Scientist: The site on our target, Sb8, is a mostly helical surface that mixes greasy side chains with charged ones. How can an antibody Fv cover the first kind without stranding the second?

The target is: MPFPTLEQLKQQCRLDEDTTVEDDLLKTYAQAAIKRAENYLNRRLYEEAVPATDPDGLVVSDDVTLAIMLTVGYWYENREAQSIPMGFKALLEPYRYIPL

The starting heavy (HC) and light (LC) chains are: VH: EVQLVQSGAEVKKPGESLKISCKGSGYTFTYYLIGWVRQMPGKGLEWMGIIFPIDSETRYSPSFQGQVTISADKSISTAYLQWSSLKASDTAMYYCARLNLTGLATALDIWGQGTMVTVSS VL: DIQMTQSPSTLSASVGDRVTITCRASQSIRNYLAWYQQRPGKAPKLLIYKASTLQSGVPSRFSGSGSGTEFTLTISSLQPDDFATYYCQHIDIYFMTSTFGQGTKVEIK

In silico complex, binder last:
């Protein structure tokens, strides 16, 4: 399952497809949201397969993609906010790696 | 076997405090949000608010902000709904329900049996 | 705030009838809509989520359709246990806000 495309991000933020002035901002938000997801999960995210060198990694699922898109949409609407959306945590919580 | 079990019916007078409970079992309680829903006698369902038990973050419907307190004790898999001073208009059935976001569901998939609260002089 | 409006408020029908209930949102909610059944004296029960996906254990005579602002719940052949009140609900997963429709009571004719 692919990471959010720019088209998906625009749909999430309720922007017209032909609105391009904020493309770089949306990409920056998506990169930051992916990093936040990895930190929350304590796992690296991969699009297709977890490499043998990182057995704690996680293949991106629909829930993880939605969490990233929710966060981008939240930051887009709340430019001064630093918090993560409640739905982000709820989507990711079952996938958290908890070392022994 | 997945259940939410609520505390029993309450008969109270105006001005009294009350805390009702909702205990989850058969699943990992901290993976899911718990919502609260009011149903006044003969009326429809009203969204009150929601809590994520892992960190106790809450959101209230505007109609209920400042009217009730939603809380949880994750160590005993229990969510609570609480009034500091009941009014006769608080007479209603109160449900807790589990919000399932897994697989993009976005729905209240498990409901408690309800707690009837009667507030009368 | 998103408003959810159900129609009709009350519906009279006979066993075997096809029943259709409509839910309209004041703005697009994509497919983030659920349907619930509440029999008298009972807690609500989830029927359908994501507008059209049937919850496990729910009979196949129930179906949901729609996206955006207009949604329907259909009971293809009404059974005695289906005389109940039905609610739609939207949950905004960004902000964790929610609204129920006002309900549709399905009564025996």
């Amino acid at each position: 399952m692919p990471f959010p495309t720019l088209e998906q991000l625009k749909q999430q933020c309720r922007l017209d497809e032909d609105t391009t002035v904020e493309d770089d901002l949306l990409k920056t938000y998506a990169q930051a949201a992916i990093k936040r997801a990895e930190n929350y999960l304590n796992r690296r995210l991969y699009e297709e397969a977890v490499p043998a060198t990182d057995p704690d990694g996680l293949v991106v699922s629909d829930d993880v993609t939605l969490a990233i898109m929710l966060t981008v949409g939240y930051w887009y609407e709340n430019r001064e906010a630093q918090s993560i959306p409640m739905g982000f945590k709820a989507l990711l919580e079952p996938y958290r790696y908890i070392p022994l | 076997e997945v259940q939410l079990v609520q505390s029993g019916a309450e008969v109270k007078k105006p001005g009294e405090s009350l805390k009702i409970s909702c205990k989850g079992s058969g699943y990992t309680f901290t993976y899911y949000l718990i919502g609260w829903v009011r149903q006044m006698p003969g009326k429809g369902l009203e969204w009150m608010g929601i809590i994520f038990p892992i960190d106790s973050e809450t959101r209230y419907s505007p109609s209920f902000q400042g009217q009730v307190t939603i809380s949880a004790d994750k160590s005993i898999s229990t969510a609570y709904l609480q009034w500091s001073s009941l009014k006769a208009s608080d007479t209603a059935m109160y449900y807790c329900a589990r919000l399932n976001l897994t697989g993009l569901a976005t729905a209240l998939d498990i409901w408690g049996q309800g707690t009837m609260v009667t507030v009368s002089s | 705030d998103i408003q959810m409006t159900q129609s009709p408020s009350t519906l009279s029908a006979s066993v075997g009838d096809r029943v259709t209930i409509t839910c309209r949102a004041s703005q697009s909610i994509r497919n983030y809509l659920a349907w619930y059944q509440q029999r008298p004296g009972k807690a609500p029960k989830l029927l359908i989520y994501k507008a059209s996906t049937l919850q496990s254990g729910v009979p196949s005579r129930f179906s949901g359709s729609g996206s955006g602002t207009e949604f329907t719940l259909t009971i293809s052949s009404l059974q005695p246990d289906d005389f109940a009140t039905y609610y739609c609900q939207h949950i905004d997963i960004y902000f964790m806000t929610s609204t129920f429709g006002q309900g549709t009571k399905v009564e025996i004719k």

Colleague: All structures and binding outcomes here come from computation, not measurement. Numbering runs sequentially along each chain, and residues without HC or LC belong to the target. Each variant is compared with the reference, the best design so far.

Scientist: How would binding shift with HC I54->L/HC L104->A/LC Y32->L?

Colleague: It would likely weaken. HC A104 trades packing on L66 for a backbone hydrogen bond to D63, and LC L32 loses a faint touch on L66. HC L54 still meets E93, but HC F52 no longer does. Lost packing may be the cost.

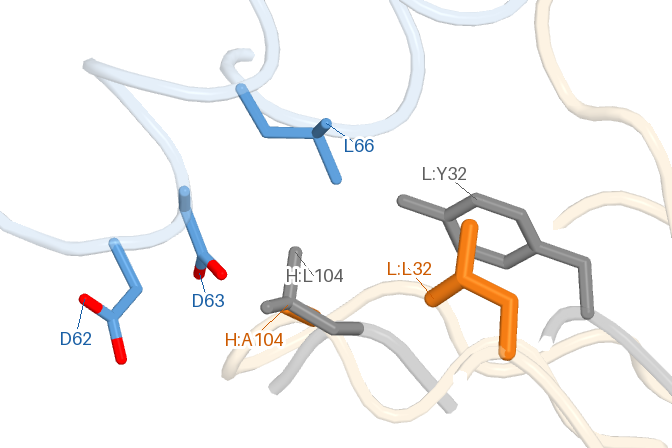
HC L104->A and LC Y32->L near D62, D63 and L66, with old side chains gray, new ones orange and target residues blue. Each close-up shows one of several predicted models, with close polar atoms joined by dashes; the description keeps to bonds found in a majority of the models.

Scientist: After HC I50->M/HC I54->K/HC E57->V, how well does it bind?

Colleague: Probably less well. HC M50 packs against M86, and HC K54 pairs with E93 but sits near the like-charged R96. HC V57 cannot keep glutamate's salt bridge to K89, so the charge trade looks unfavorable.

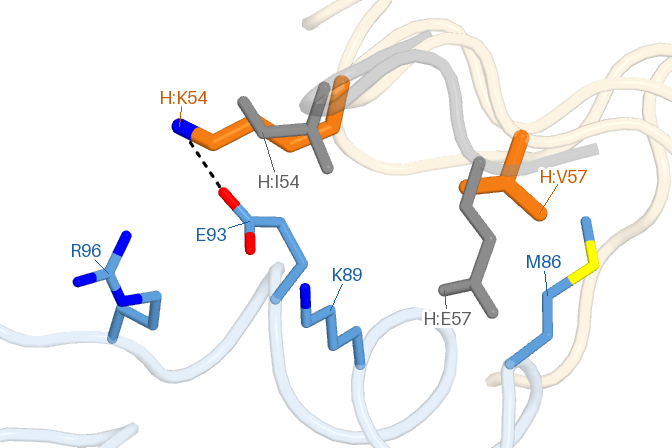
HC I54->K and HC E57->V with M86, K89, E93 and R96.

Scientist: Does HC I54->V/LC I93->L/LC Y94->N damage binding?

Colleague: No, predicted binding improves, making this the reference. HC V54 still rests on E93. LC L93 leaves L66, keeps L70 and gains a backbone-to-backbone hydrogen bond with G87. LC N94 gives up tyrosine's contacts with Q12 and L70 for P85. The smaller residue may let the loop settle closer.

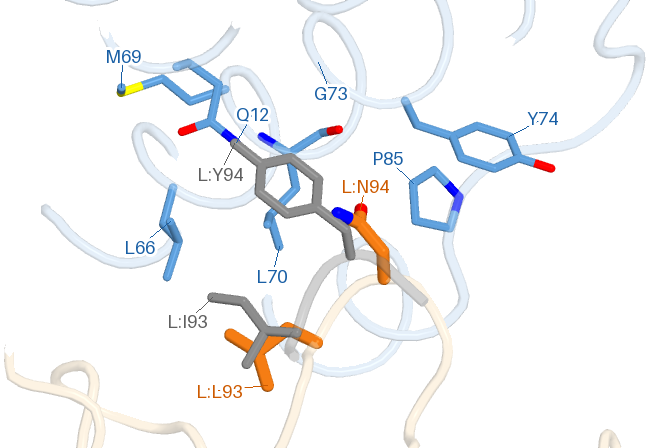
LC Y94->N and LC I93->L with Q12, L66, L70 and P85.

Scientist: Is binding enhanced by HC L33->R/HC E57->Y/HC T102->R?

Colleague: No, it is predicted to fall sharply, and no reliable bound structure emerges. Plausibly, arginine suits the greasy M86 and A90 less than HC L33 does, and HC Y57 lacks the charge for K89. HC T102 only grazes D63 in the reference.

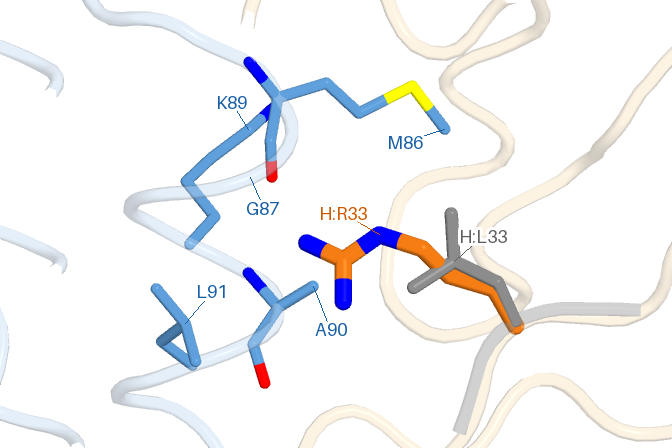
HC L33->R, laid onto the reference pose, with M86, K89 and A90.

Scientist: Would HC L33->F/HC E57->D/LC F95->K hurt binding?

Colleague: Yes, it's predicted to hurt badly, again leaving the pose uncertain. The changes add bulk by M86 and A90, shorten an acid that reaches K89, and replace a ring on Y74 with a charge. Any could be responsible.

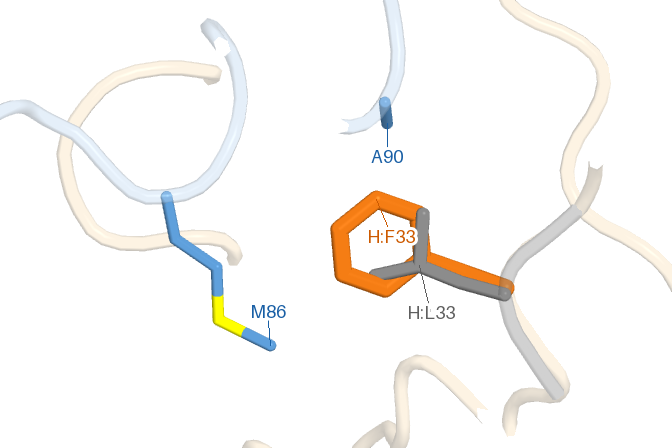
HC L33->F with M86 and A90.

Scientist: What would HC Y31->H/HC G103->A/HC L104->T do to binding?

Colleague: It would probably strengthen, so these changes join the reference. HC H31 keeps tyrosine's packing on E93 and P94. HC A103 retains the backbone bond to D63 and adds contact with D62, while HC T104 lets go of D62, D63 and L66. Elsewhere, LC N94 bonds to M86's backbone, LC R30 to Q12's, and HC L101 reaches G87, suggesting a snugger fit overall.

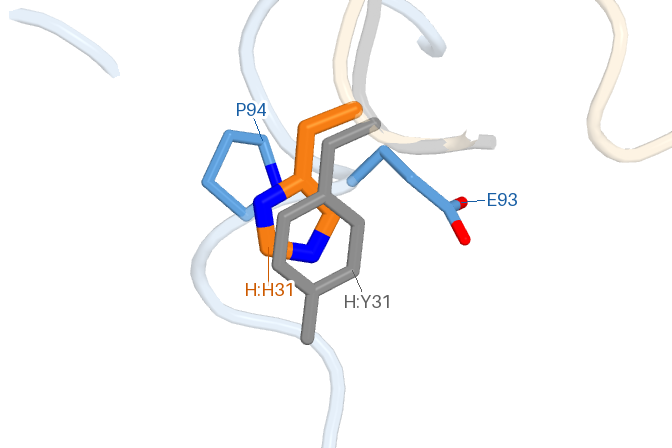
HC Y31->H with E93 and P94.

Scientist: How well does it bind after HC D55->T/HC T102->V/LC N94->K?

Colleague: Probably less well than the reference. HC V102 gains P94 and LC K94 forms a salt bridge with E77. But HC T55 loses the bridge to K89, and the backbone bond to M86 disappears. The new ion pair apparently doesn't compensate.

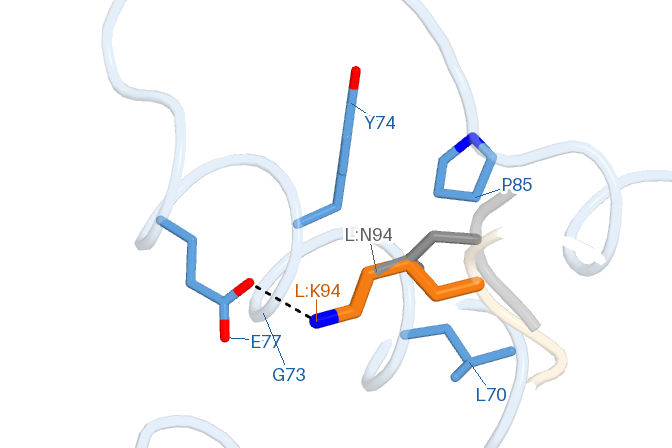
LC N94->K with Y74, E77 and P85.

Scientist: Is HC L33->F/LC N94->T/LC F95->I damaging?

Colleague: It is; modelled binding suffers. HC F33 and LC T94 preserve their predecessors' contacts, but LC I95 abandons Y74 and only brushes M86. Losing ring-against-ring packing is a likely explanation.

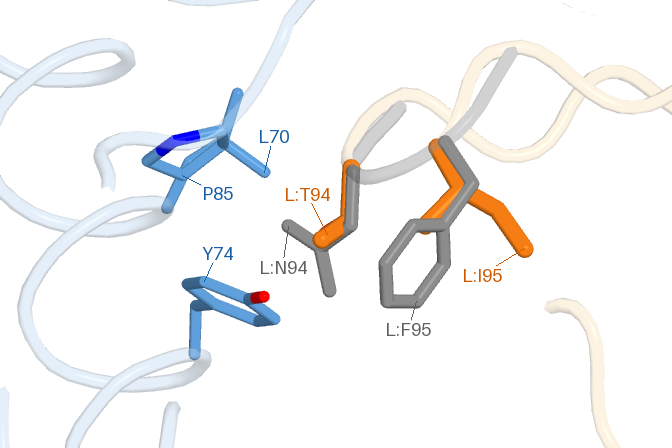
LC N94->T and LC F95->I with L70, Y74 and P85.

Scientist: Does HC T30->V/HC R59->L/LC Y32->F enhance binding?

Colleague: No, the prediction is much diminished. HC V30 still grazes E93, HC L59 still packs on M86, and LC F32 loses only a faint touch on L66. Nearby, HC L33 slips off M86 and HC F52 off E93, but these shifts hardly explain so large a drop.

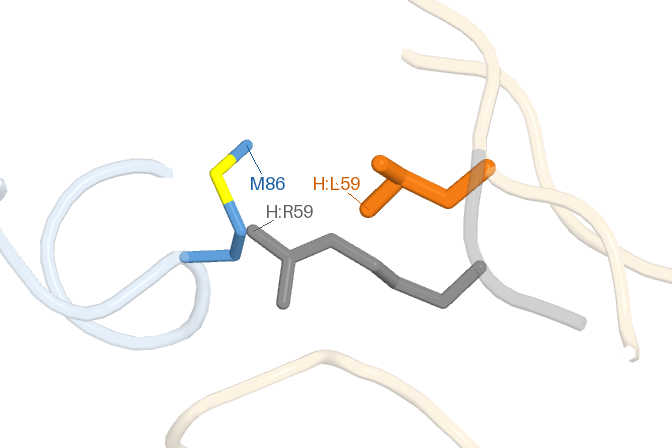
HC R59->L with M86.

Scientist: Would HC I51->V/HC F52->I/LC Y32->G hurt?

Colleague: Yes, severely by prediction, with no trustworthy pose. In the reference, HC I51 and LC Y32 hardly meet the target, whereas HC F52 spans K89, A90 and E93. Isoleucine may not cover that stretch, and glycine could loosen the light-chain loop.

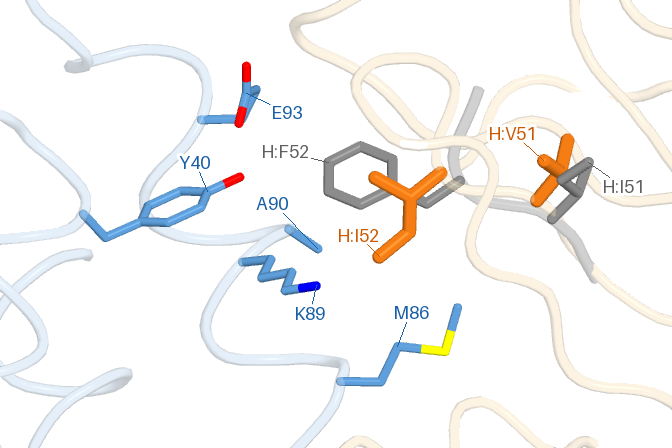
HC F52->I and HC I51->V with K89, A90 and E93.

Scientist: How would binding respond to HC H31->N/HC V54->G/LC R30->G?

Colleague: It would likely weaken. HC N31 holds P94 but not E93, and HC G54 loses E93 too. LC G30 drops arginine's hydrogen bonds to Q12, along with its closeness to the like-charged R14. Uncovering E93 is one plausible cost.

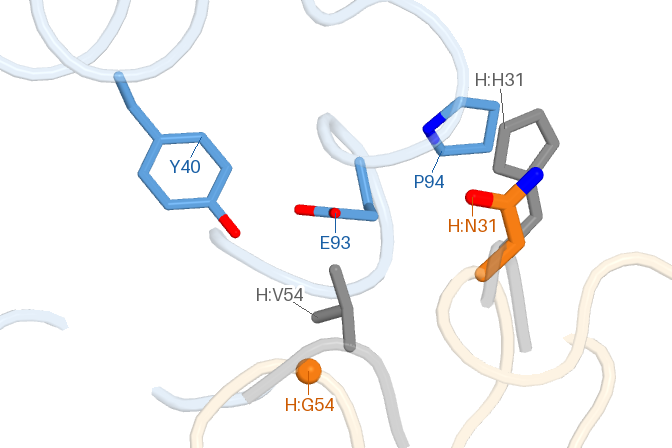
HC H31->N and HC V54->G with Y40, E93 and P94.

Scientist: After HC T30->V/HC D55->L/LC Y32->F, how does it bind?

Colleague: Probably far less well. HC V30 and LC F32 remain marginal contacts. HC L55 lies against K89 but cannot balance its charge as aspartate does, which may account for part of the loss.

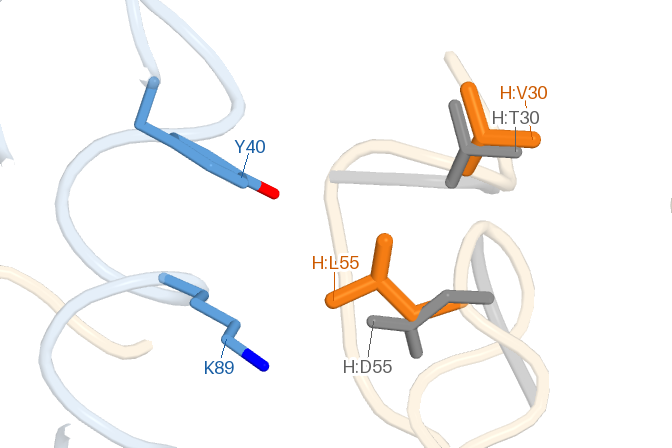
HC D55->L and HC T30->V with Y40 and K89.

Scientist: Does HC V54->L/HC E57->Q/LC L93->N damage binding?

Colleague: It does; predicted binding suffers greatly. HC L54 keeps E93, but neutral HC Q57 loses the K89 bridge and most of its hold on M86. LC N93 puts an amide against greasy L70 and loses the G87 backbone bond. Both look like chemical mismatches.

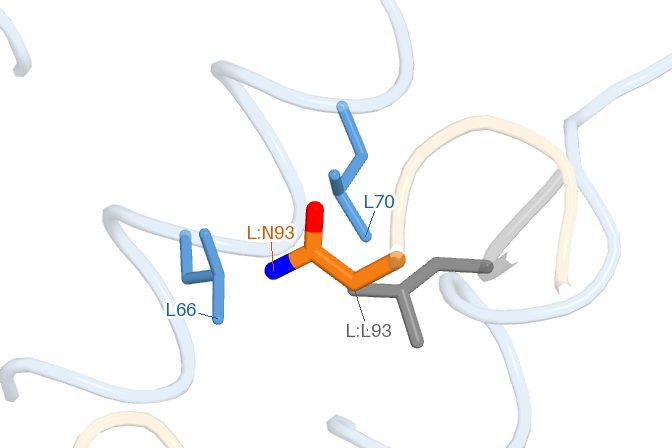
LC L93->N with L66 and L70.

Scientist: Is binding enhanced by HC A105->V/LC R30->G/LC T97->E?

Colleague: Yes, it is predicted to be, and this becomes the reference. None of the new residues steadily touches the target, so contacts leave the gain largely unexplained. Removing LC R30 sacrifices bonds to Q12 and may ease repulsion from R14, but that change also appears in an earlier variant that fares worse.

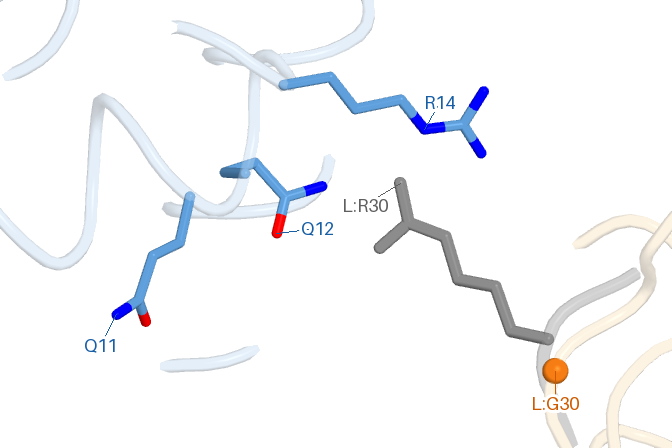
LC R30->G with Q11, Q12 and R14.

Scientist: Would HC F52->W/HC V54->L/LC F95->M hurt?

Colleague: Yes, it's expected to hurt a lot. HC W52 and HC L54 keep the old contacts, yet HC H31 loses P94 and HC L33 loses A90, perhaps through crowding. LC M95 only skims Y74 and N78, where phenylalanine packs on Y74 and P85.

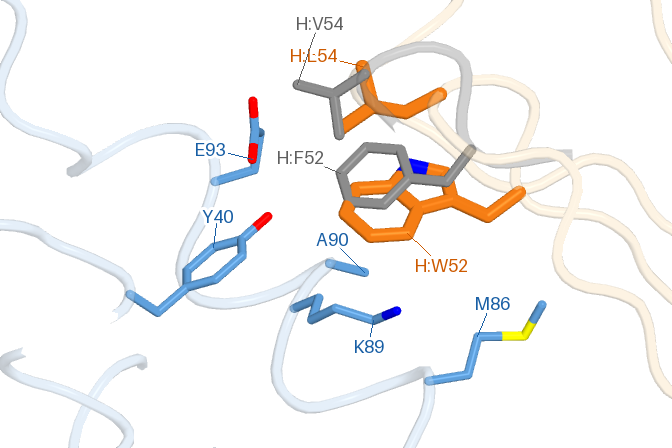
HC F52->W and HC V54->L with K89, A90 and E93.

Scientist: How would binding shift with HC D55->S/HC R59->Y/LC Y32->F?

Colleague: It would likely weaken sharply, so the reference stands. HC S55 forfeits the K89 bridge, a probable cost. HC Y59 grazes M86 as arginine does, and LC F32 drifts off L66.

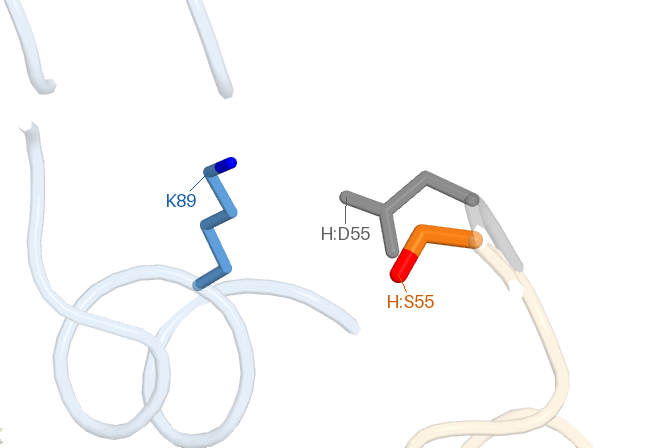
HC D55->S with K89.

Scientist: Which design comes out best overall?

Colleague: The one carrying HC Y31->H/HC I54->V/HC G103->A/HC L104->T/HC A105->V/LC R30->G/LC I93->L/LC Y94->N/LC T97->E. It is predicted to bind far better than the start, with a confidently modelled interface.

Its sequence is: VH: EVQLVQSGAEVKKPGESLKISCKGSGYTFTHYLIGWVRQMPGKGLEWMGIIFPVDSETRYSPSFQGQVTISADKSISTAYLQWSSLKASDTAMYYCARLNLTATVTALDIWGQGTMVTVSS VL: DIQMTQSPSTLSASVGDRVTITCRASQSIGNYLAWYQQRPGKAPKLLIYKASTLQSGVPSRFSGSGSGTEFTLTISSLQPDDFATYYCQHIDLNFMESTFGQGTKVEIK

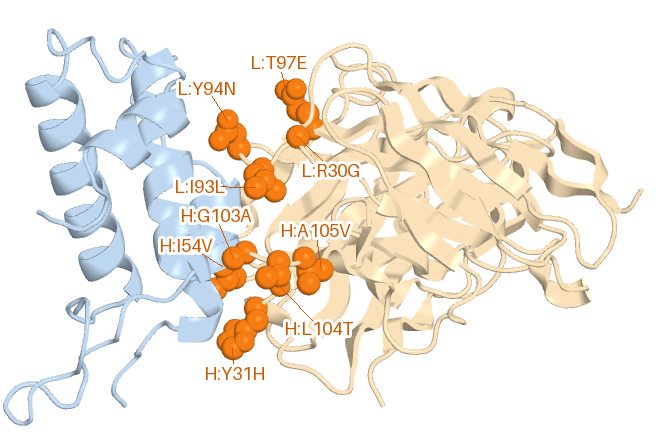
The whole final complex, with the target pale blue, the binder pale orange and side chains that differ from the start as orange spheres.

Scientist: So what does this target want from a binder?

Colleague: The predictions favor two acids, HC D55 and HC E57, against K89, and nonpolar cover for M86, A90 and L91 from HC L33, HC I50, HC L101 and LC M96. They favor rings at HC F52, across K89, A90 and E93, and at LC F95, against Y74 and P85. Histidine at HC 31 and compact valine at HC 54 cover E93. Backbone hydrogen bonds complete the fit: small HC A103 to D63, LC N94 to M86, and LC L93 to G87, with its greasy side chain on L70.

They argue against removing either acid, enlarging HC L33 or HC F52, or giving up the LC F95 ring. Every variant replacing LC Y32 also fares worse, despite its slight contact. Because the changes come in groups, these are patterns rather than proven effects of single residues.